Q: What surface of the target does this nanobody cover? The target is an arthropod homolog of ubiquitin-related modifier 1.

Target sequence: MGTPELKIILEFSAGAELLFGNIKRRELALDGNQKWTIANLLKWMHANILTERPELFLQGDTVRPGILVLINDTDWELLGELDYELQPNDNVLFISTLHGG

Starting nanobody: QVQLVESGGGLVQAGGSLRLSCAASGFTSGPKFMAWYRQAPGKEREWVAAIIVKNDSIKYADSVKGRFTISRDNAKNTVYLQMNSLKPEDTAVYYCYVYSEDDYWGQGTQVTVSA

Predicted structure:
Amino acid sequence: MGTPELKIILEFSAGAELLFGNIKRRELALDGNQKWTIANLLKWMHANILTERPELFLQGDTVRPGILVLINDTDWELLGELDYELQPNDNVLFISTLHGG
Amino acid sequence: QVQLVESGGGLVQAGGSLRLSCAASGFTSGPKFMAWYRQAPGKEREWVAAIIVKNDSIKYADSVKGRFTISRDNAKNTVYLQMNSLKPEDTAVYYCYVYSEDDYWGQGTQVTVSA
């Protein structure tokens, strides 16, 4: 069997896309042999796709307070935030409140 | 085609109230996130208030907490901003924002608060 993949969708809105090369939607194929939480995803994003001004997206090990996170249209605060374990085809939306587009 | 139509802006004395409305139409999927942003002359556009539609989670900027109330009409895809105890520093163009499958911005409605 080949390498298993965990497929998820990242979306960025209200100016958050500016921190990611103006790409509003990305489909990711993550390593399926690893457990992925939002915490691990944020570290991966910092290392792989965050192209400028990381201080406007991250504070410590989490998103900066001006970034809202929806998982499948639900406020991540209801789903365990950093500890939420990603599932196949999850949609993770990051919305900026720091500046509008 | 998607349309956002703001209304309810105007001139008001400090301490007064205004109610903004934003009627949203033309979405192929319903709204996921509805918000108000504002932009004062010479400043960056800033967020004011938001509703996360699926769970009705409501959030406010610190500068407006206790004075502004965001609400929506589920049947009409309309979002409202009730603005009480207005201050001159609330003077700005207020923009309706909706996210569904893309960003959508209204054209803005002017709010002017005189001393």

A: It covers a sheet face bearing the target's Leu68, Leu70, Leu93 and Ile95. Around that lie an acidic stretch with Asp73, Asp75 and Glu77, and a patch with Glu11, Ser13, Ala14, Glu17 and Lys24. Numbering is sequential along each chain, with no antibody scheme. All structures and outcomes here are computed, with effects judged by comparing the scores of predicted interfaces.

Q: Each candidate alters the template, the best binder so far. What about Phe33Tyr with Asp103Pro? In CDR1, Phe33 rests on the target's Leu68 and Ile95. In CDR3, Asp103 touches Ser13, hydrogen-bonds to the Ala14 backbone and pairs with Lys24, close to Glu17.

A: Predicted affinity is much lower. Tyr33 keeps the same partners, while Pro103 only grazes Ser13 and Lys24. Losing the polar links at 103 is the likelier cause, though neither replacement is isolated.

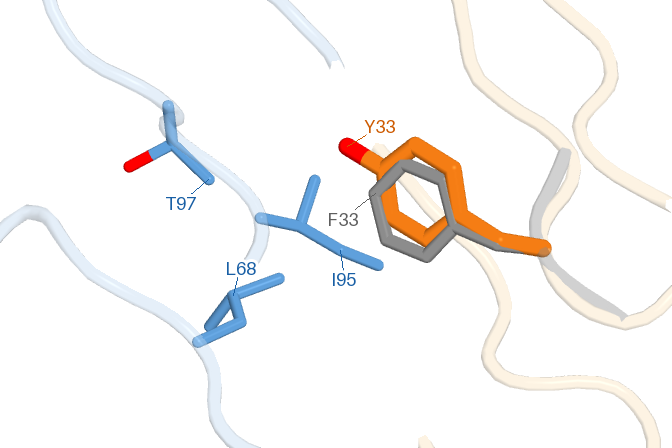
Phe33Tyr near Leu68, Ile95 and Thr97, with the old side chain gray, the new one orange and target residues blue. Each close-up shows one of several predicted models, with close polar atoms joined by dashes; some don't hold up in repeat predictions, and the text doesn't count them.

Q: And Tyr99Trp with Asp103Tyr? In CDR3, Tyr99 hydrogen-bonds to the target's Glu11 and lies against Ser13 and Leu93, while Asp103 holds Ala14 and Lys24.

A: This candidate is far inferior by the score. Trp99 meets Glu11 and Leu93 without the hydrogen bond, and Tyr103 merely leans on Lys24. The larger rings seem a poor trade for those polar links.

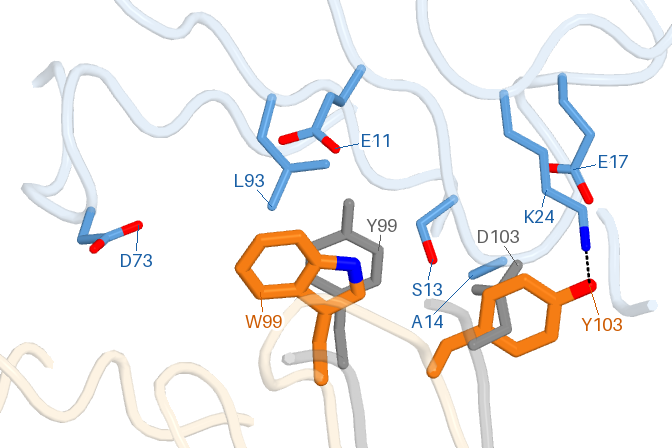
Tyr99Trp and Asp103Tyr amid the target's Glu11, Ser13, Ala14, Lys24 and Leu93.

Q: What of Ile52Lys with Tyr99Phe? Ile52, in CDR2, sits against the target's Leu70 and Asp75, and Tyr99 bonds to Glu11.

A: The pair is predicted to be very harmful. The binder cannot be placed reliably, so there are no contacts to interpret. A charge beside hydrophobic Leu70 may be costly, but that is a guess.

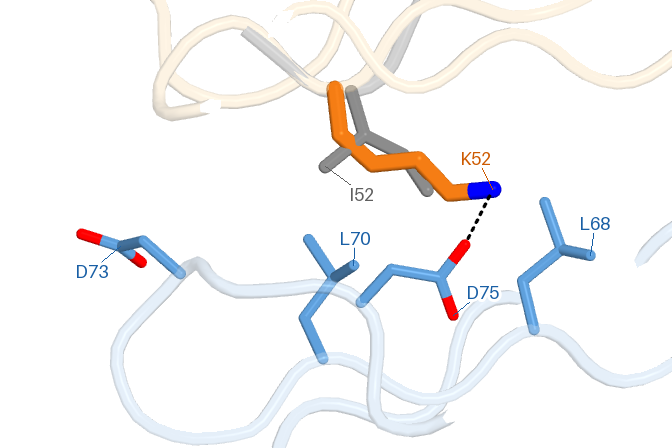
Ile52Lys with the target's Leu68, Leu70, Asp73 and Asp75.

Q: Suppose Tyr99Arg and Asp103Thr replace the partners of the target's Glu11 and Lys24.

A: Predicted affinity is far lower. Arg99 forms a salt bridge with Glu11 and touches Leu93, but Thr103 only brushes Ser13. The binder's Asp102 also loses Lys24, and its Asn55 loses a bond to Asp75. The new bridge apparently cannot make up for these losses.

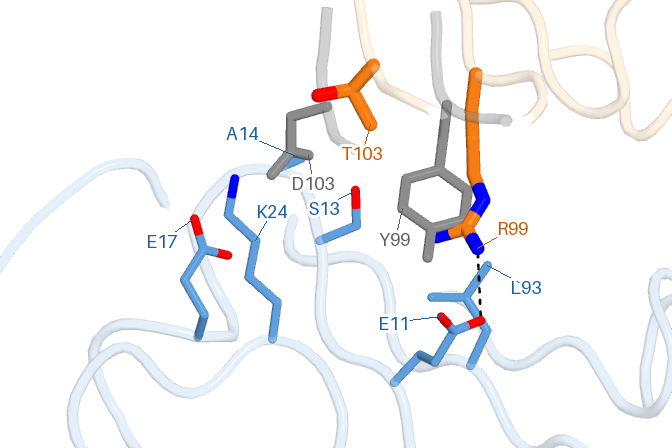
Tyr99Arg and Asp103Thr near the target's Glu11, Ser13, Lys24 and Leu93.

Q: How about Phe33Tyr with Asn55Asp? Phe33 covers the target's Leu68 and Ile95, and Asn55, in CDR2, bonds to the Asp75 backbone and touches Leu78.

A: Predicted affinity is higher, and both replacements enter the template. Tyr33 keeps its partners. Asp55 retains the old contacts and adds Thr74, although the binder's Ser57 loses its hydrogen bond to Asp75. A closer fit around Thr74 may help, but the credit cannot be divided.

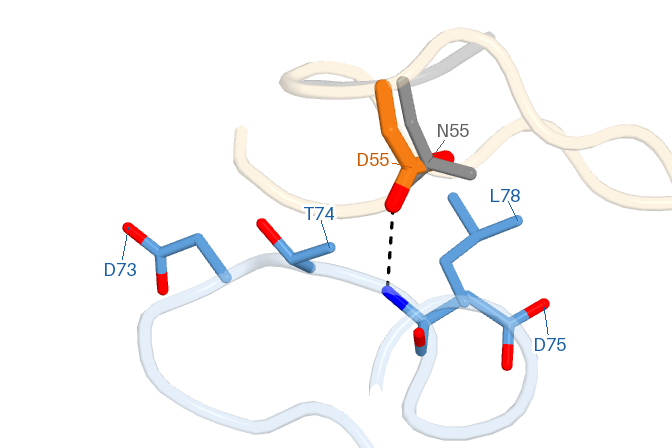
Asn55Asp beside the target's Asp73, Thr74, Asp75 and Leu78.

Q: Then Tyr97Leu with Asp103Asn? In this template, Tyr97 of CDR3 lies against the target's Ala14 and bonds to its backbone. Asp103 still holds Ala14 and Lys24.

A: By the score, this is greatly inferior. Leu97 hardly reaches Ala14, and Asn103 bonds to Ser13 instead of Ala14 and Lys24. Together they probably loosen the hold on this edge of the site.

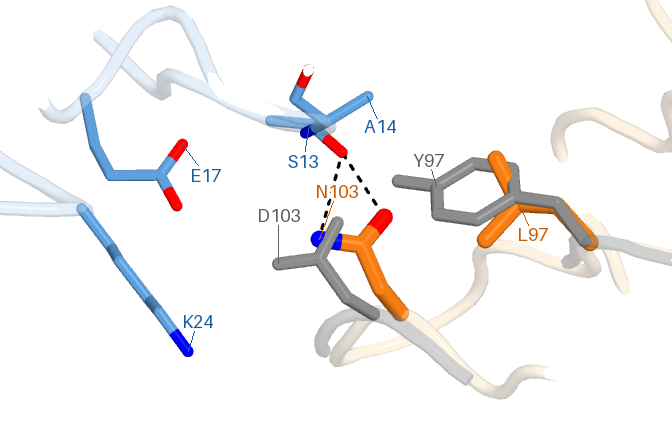
Tyr97Leu and Asp103Asn with the target's Ser13, Ala14, Glu17 and Lys24.

Q: What does Asp55Glu do alone? Asp55 touches the target's Thr74 and Leu78 and bonds to the Asp75 backbone.

A: It is predicted to be harmful. Glu55 keeps those contacts, but its longer side chain brings negative charge close to Asp75, so repulsion is a plausible reason.

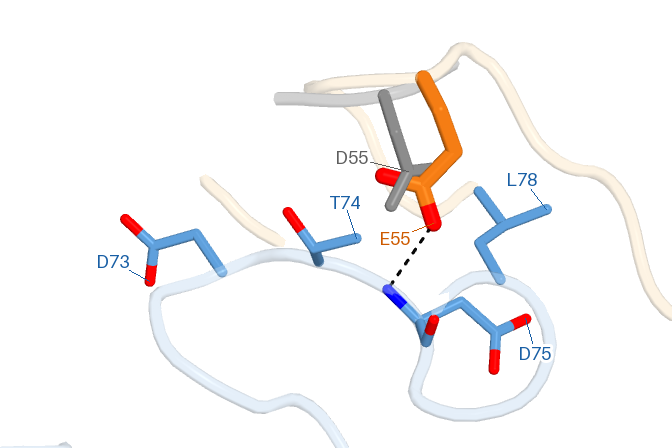
Asp55Glu near the target's Thr74, Asp75 and Leu78.

Q: And Tyr33Trp, where tyrosine lies over the target's Leu68 and Ile95?

A: Predicted affinity is lower. Trp33 touches the same residues, so the contacts offer no explanation. Its larger ring may fit less well.

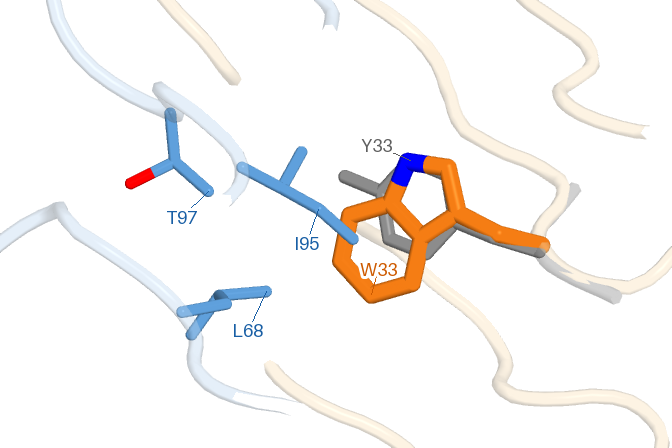
Tyr33Trp against the target's Leu68, Ile95 and Thr97.

Q: Consider Tyr99Leu with Asp102Gln. Tyr99 meets the target's Glu11, Ser13 and Leu93, and Asp102, in CDR3, pairs with Lys24.

A: The pair is predicted to be harmless, with no real gain, so the template stays. Leu99 keeps Ser13 and Leu93 but drops Glu11. Gln102 finds no lasting partner, and the binder's Asp103 loses its Ala14 bond. These polar links seem dispensable here, perhaps because the packing at 99 survives.

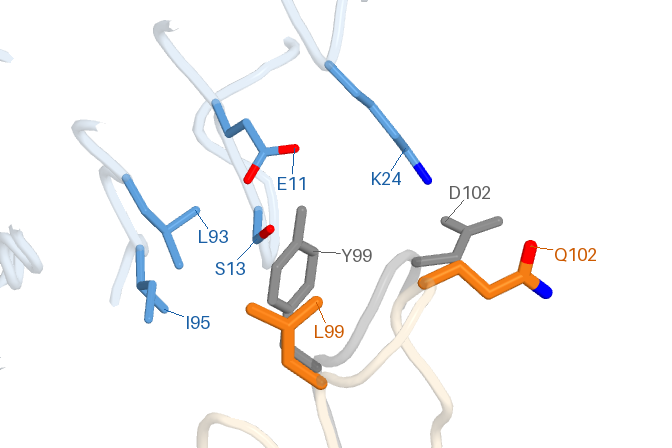
Tyr99Leu and Asp102Gln with the target's Glu11, Ser13, Lys24 and Leu93.

Q: What about Ser57Leu in CDR2? The serine now only skims the target's Asp75 and Leu78.

A: It is inferior by the score. Leu57 presses against Asp75 and Glu77. Elsewhere the binder gains contacts with Thr74, His99 and Ala14, while its Asp103 loses the Ala14 bond. A hydrophobic group probably suits these acids poorly, since it keeps water from them.

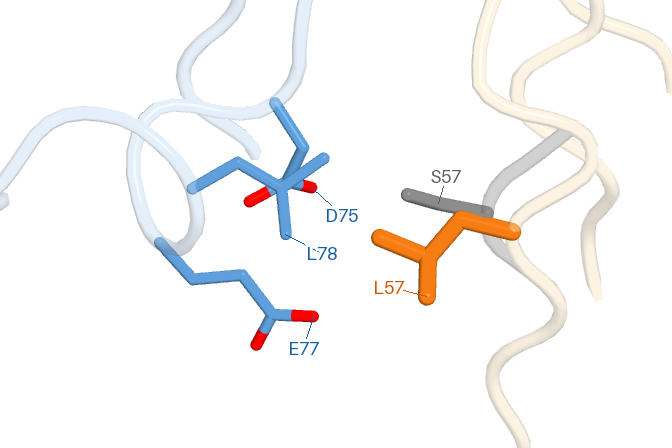
Ser57Leu beside the target's Asp75, Glu77 and Leu78.

Q: And Asp55Leu, replacing the aspartate that contacts the target's Thr74, Asp75 and Leu78?

A: Predicted affinity is lower here. Leu55 keeps only Leu78, and the binder's Asp103 again loses its Ala14 bond. Leucine's side chain cannot hydrogen-bond, which likely weakens the hold on the Asp75 loop.

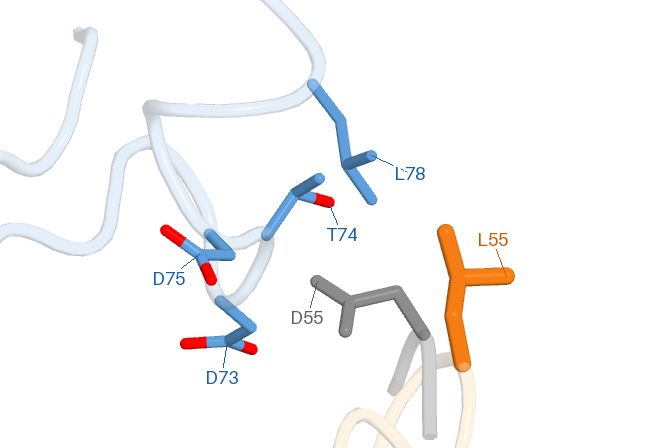
Asp55Leu near the target's Thr74, Asp75 and Leu78.

Q: How does Tyr33Trp fare with Asp102Tyr? Tyr33 covers the target's Leu68 and Ile95, and Asp102 pairs with Lys24.

A: Together they are predicted to be strongly harmful. Trp33 keeps its partners, and Tyr102 makes no persistent contact. The drop exceeds that of Trp33 alone, suggesting an added cost from Tyr102. The lost salt bridge hardly explains it, since the Gln102 candidate also lacks that bridge.

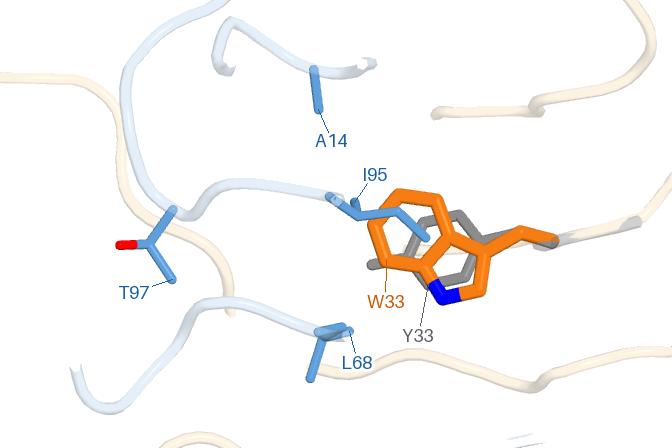
Tyr33Trp with the target's Ala14, Leu68, Ile95 and Thr97.

Q: What of Tyr99Leu with Glu101Asp? Tyr99 contacts the target's Glu11, Ser13 and Leu93, whereas Glu101, in CDR3, has no regular partner.

A: Predicted affinity is about unchanged, and neither replacement is kept. Leu99 again lies against Ser13 and Leu93, and Asp101 stays free. The binder's Lys32 gains a salt bridge to Glu11, while its Asp103 loses the Ala14 bond. Leucine again appears an adequate stand-in at 99.

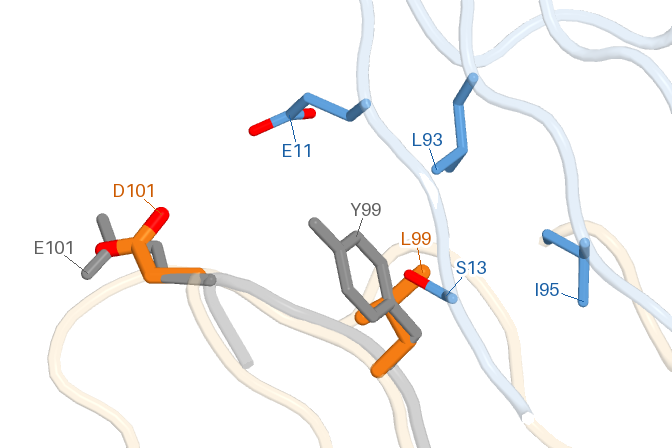
Tyr99Leu and Glu101Asp near the target's Glu11, Ser13, Leu93 and Ile95.

Q: And Ser57Asp, where serine lightly touches the target's Asp75 and Leu78?

A: That replacement is predicted to be harmful. Asp57 sits close to Asp75 and Glu77, which probably repel it. The binder's Asp103 also loses its Ala14 bond.

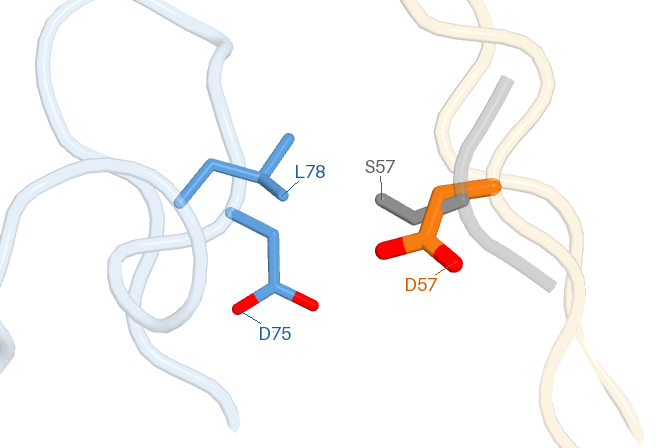
Ser57Asp beside the target's Asp75 and Leu78.

Q: Take Ile52Ala with Lys54Thr, both in CDR2. Ile52 meets the target's Leu70 and Asp75, while Lys54 bonds to the Asn72 backbone and lies along Asp73.

A: The candidate is far inferior by the score. Ala52 scarcely reaches Leu70, and Thr54 keeps Asp73 but loses Asn72. The binder's Tyr97 also loses its bond to Ala14, though some packing appears elsewhere. The shorter side chains probably leave gaps, and either could be responsible.

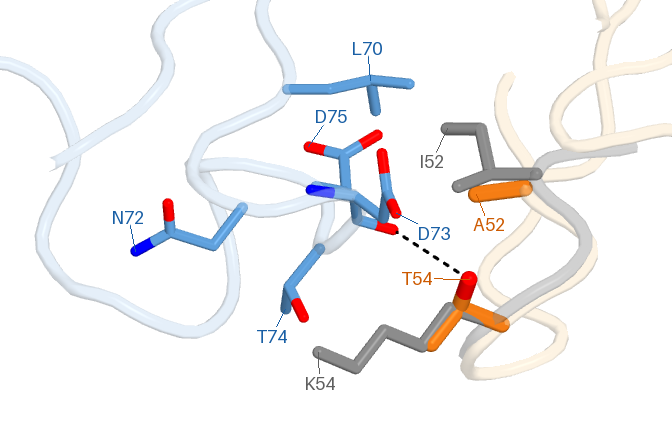
Ile52Ala and Lys54Thr with the target's Leu70, Asn72, Asp73 and Asp75.

Q: What about Asp56Gly with Asp103Glu? Asp56, in CDR2, has no consistent contact. Asp103 meets the target's Ser13, Ala14 and Lys24, near Glu17.

A: The pair is predicted to be helpful and joins the template. Gly56 has no partner either. Glu103 keeps the Ala14 bond and Lys24 bridge, still near Glu17, but leaves Ser13, and the binder's Asp102 releases Lys24. The contacts do not explain the gain. Glutamate may reach more comfortably, or glycine may ease the loop and reduce negative charge near the acidic stretch.

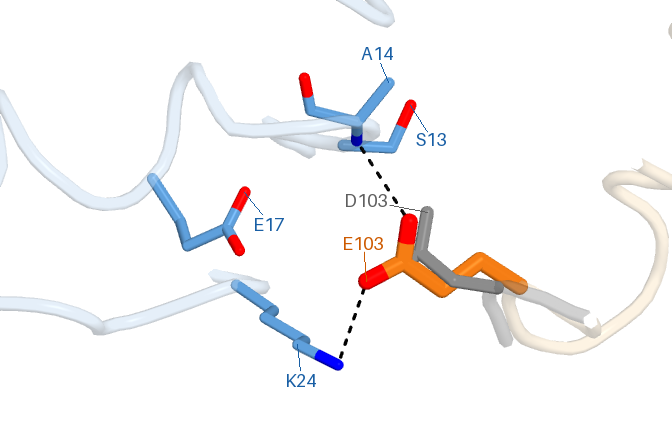
Asp103Glu among the target's Ser13, Ala14, Glu17 and Lys24.

Q: And Lys32Arg in CDR1? The lysine lies against the target's Asp73 and forms a salt bridge with it.

A: Predicted affinity is higher, so this becomes the template. Arg32 keeps Asp73 and adds a salt bridge to Glu11. Its broad guanidinium group probably lets it span both acids.

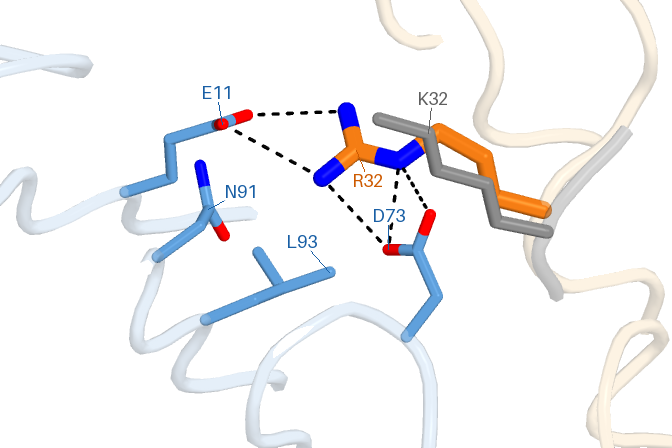
Lys32Arg with the target's Glu11, Asp73, Asn91 and Leu93.

Q: Which design is best overall?

A: The one carrying Lys32Arg, Phe33Tyr, Asn55Asp, Asp56Gly and Asp103Glu. It is far superior to the start by the score, with a confidently predicted interface.

Final nanobody: QVQLVESGGGLVQAGGSLRLSCAASGFTSGPRYMAWYRQAPGKEREWVAAIIVKDGSIKYADSVKGRFTISRDNAKNTVYLQMNSLKPEDTAVYYCYVYSEDEYWGQGTQVTVSA

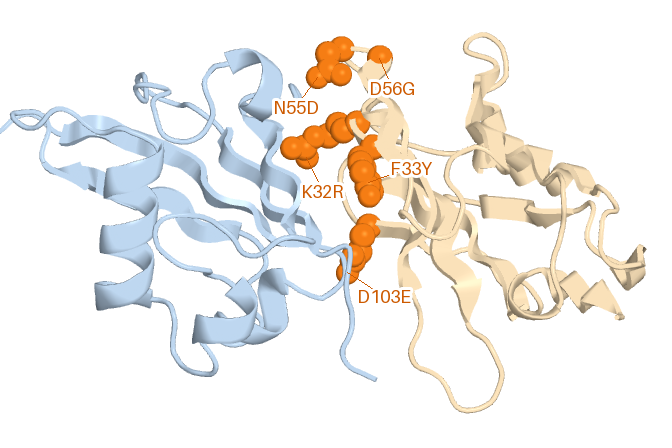
The final complex, with the target pale blue, the binder pale orange and side chains that differ from the start as orange spheres.

Q: So what does this target want from a binder?

A: The predictions favor Arg32 between the target's Glu11 and Asp73, and an acid at 103 reaching Lys24 and the Ala14 backbone. Over the sheet, they favor tyrosine rather than tryptophan at 33, with tyrosine or leucine at 99 against Leu93. Along the acidic stretch, they favor a short polar Asp55 and a small neutral Ser57.

The binder's Ile52, Lys54 and Tyr97 look worth keeping, though each is changed only in pairs. Its Tyr37 and Trp47 hold the target's Ser96 and Thr97, and its Lys59 pairs with Asp75 and Glu77, but these go untested.

The predictions disfavor glutamate or leucine at 55, leucine or aspartate at 57, and probably tyrosine at 102. Every candidate that removes the acid at 103 is also much inferior by the score, although each carries another replacement too.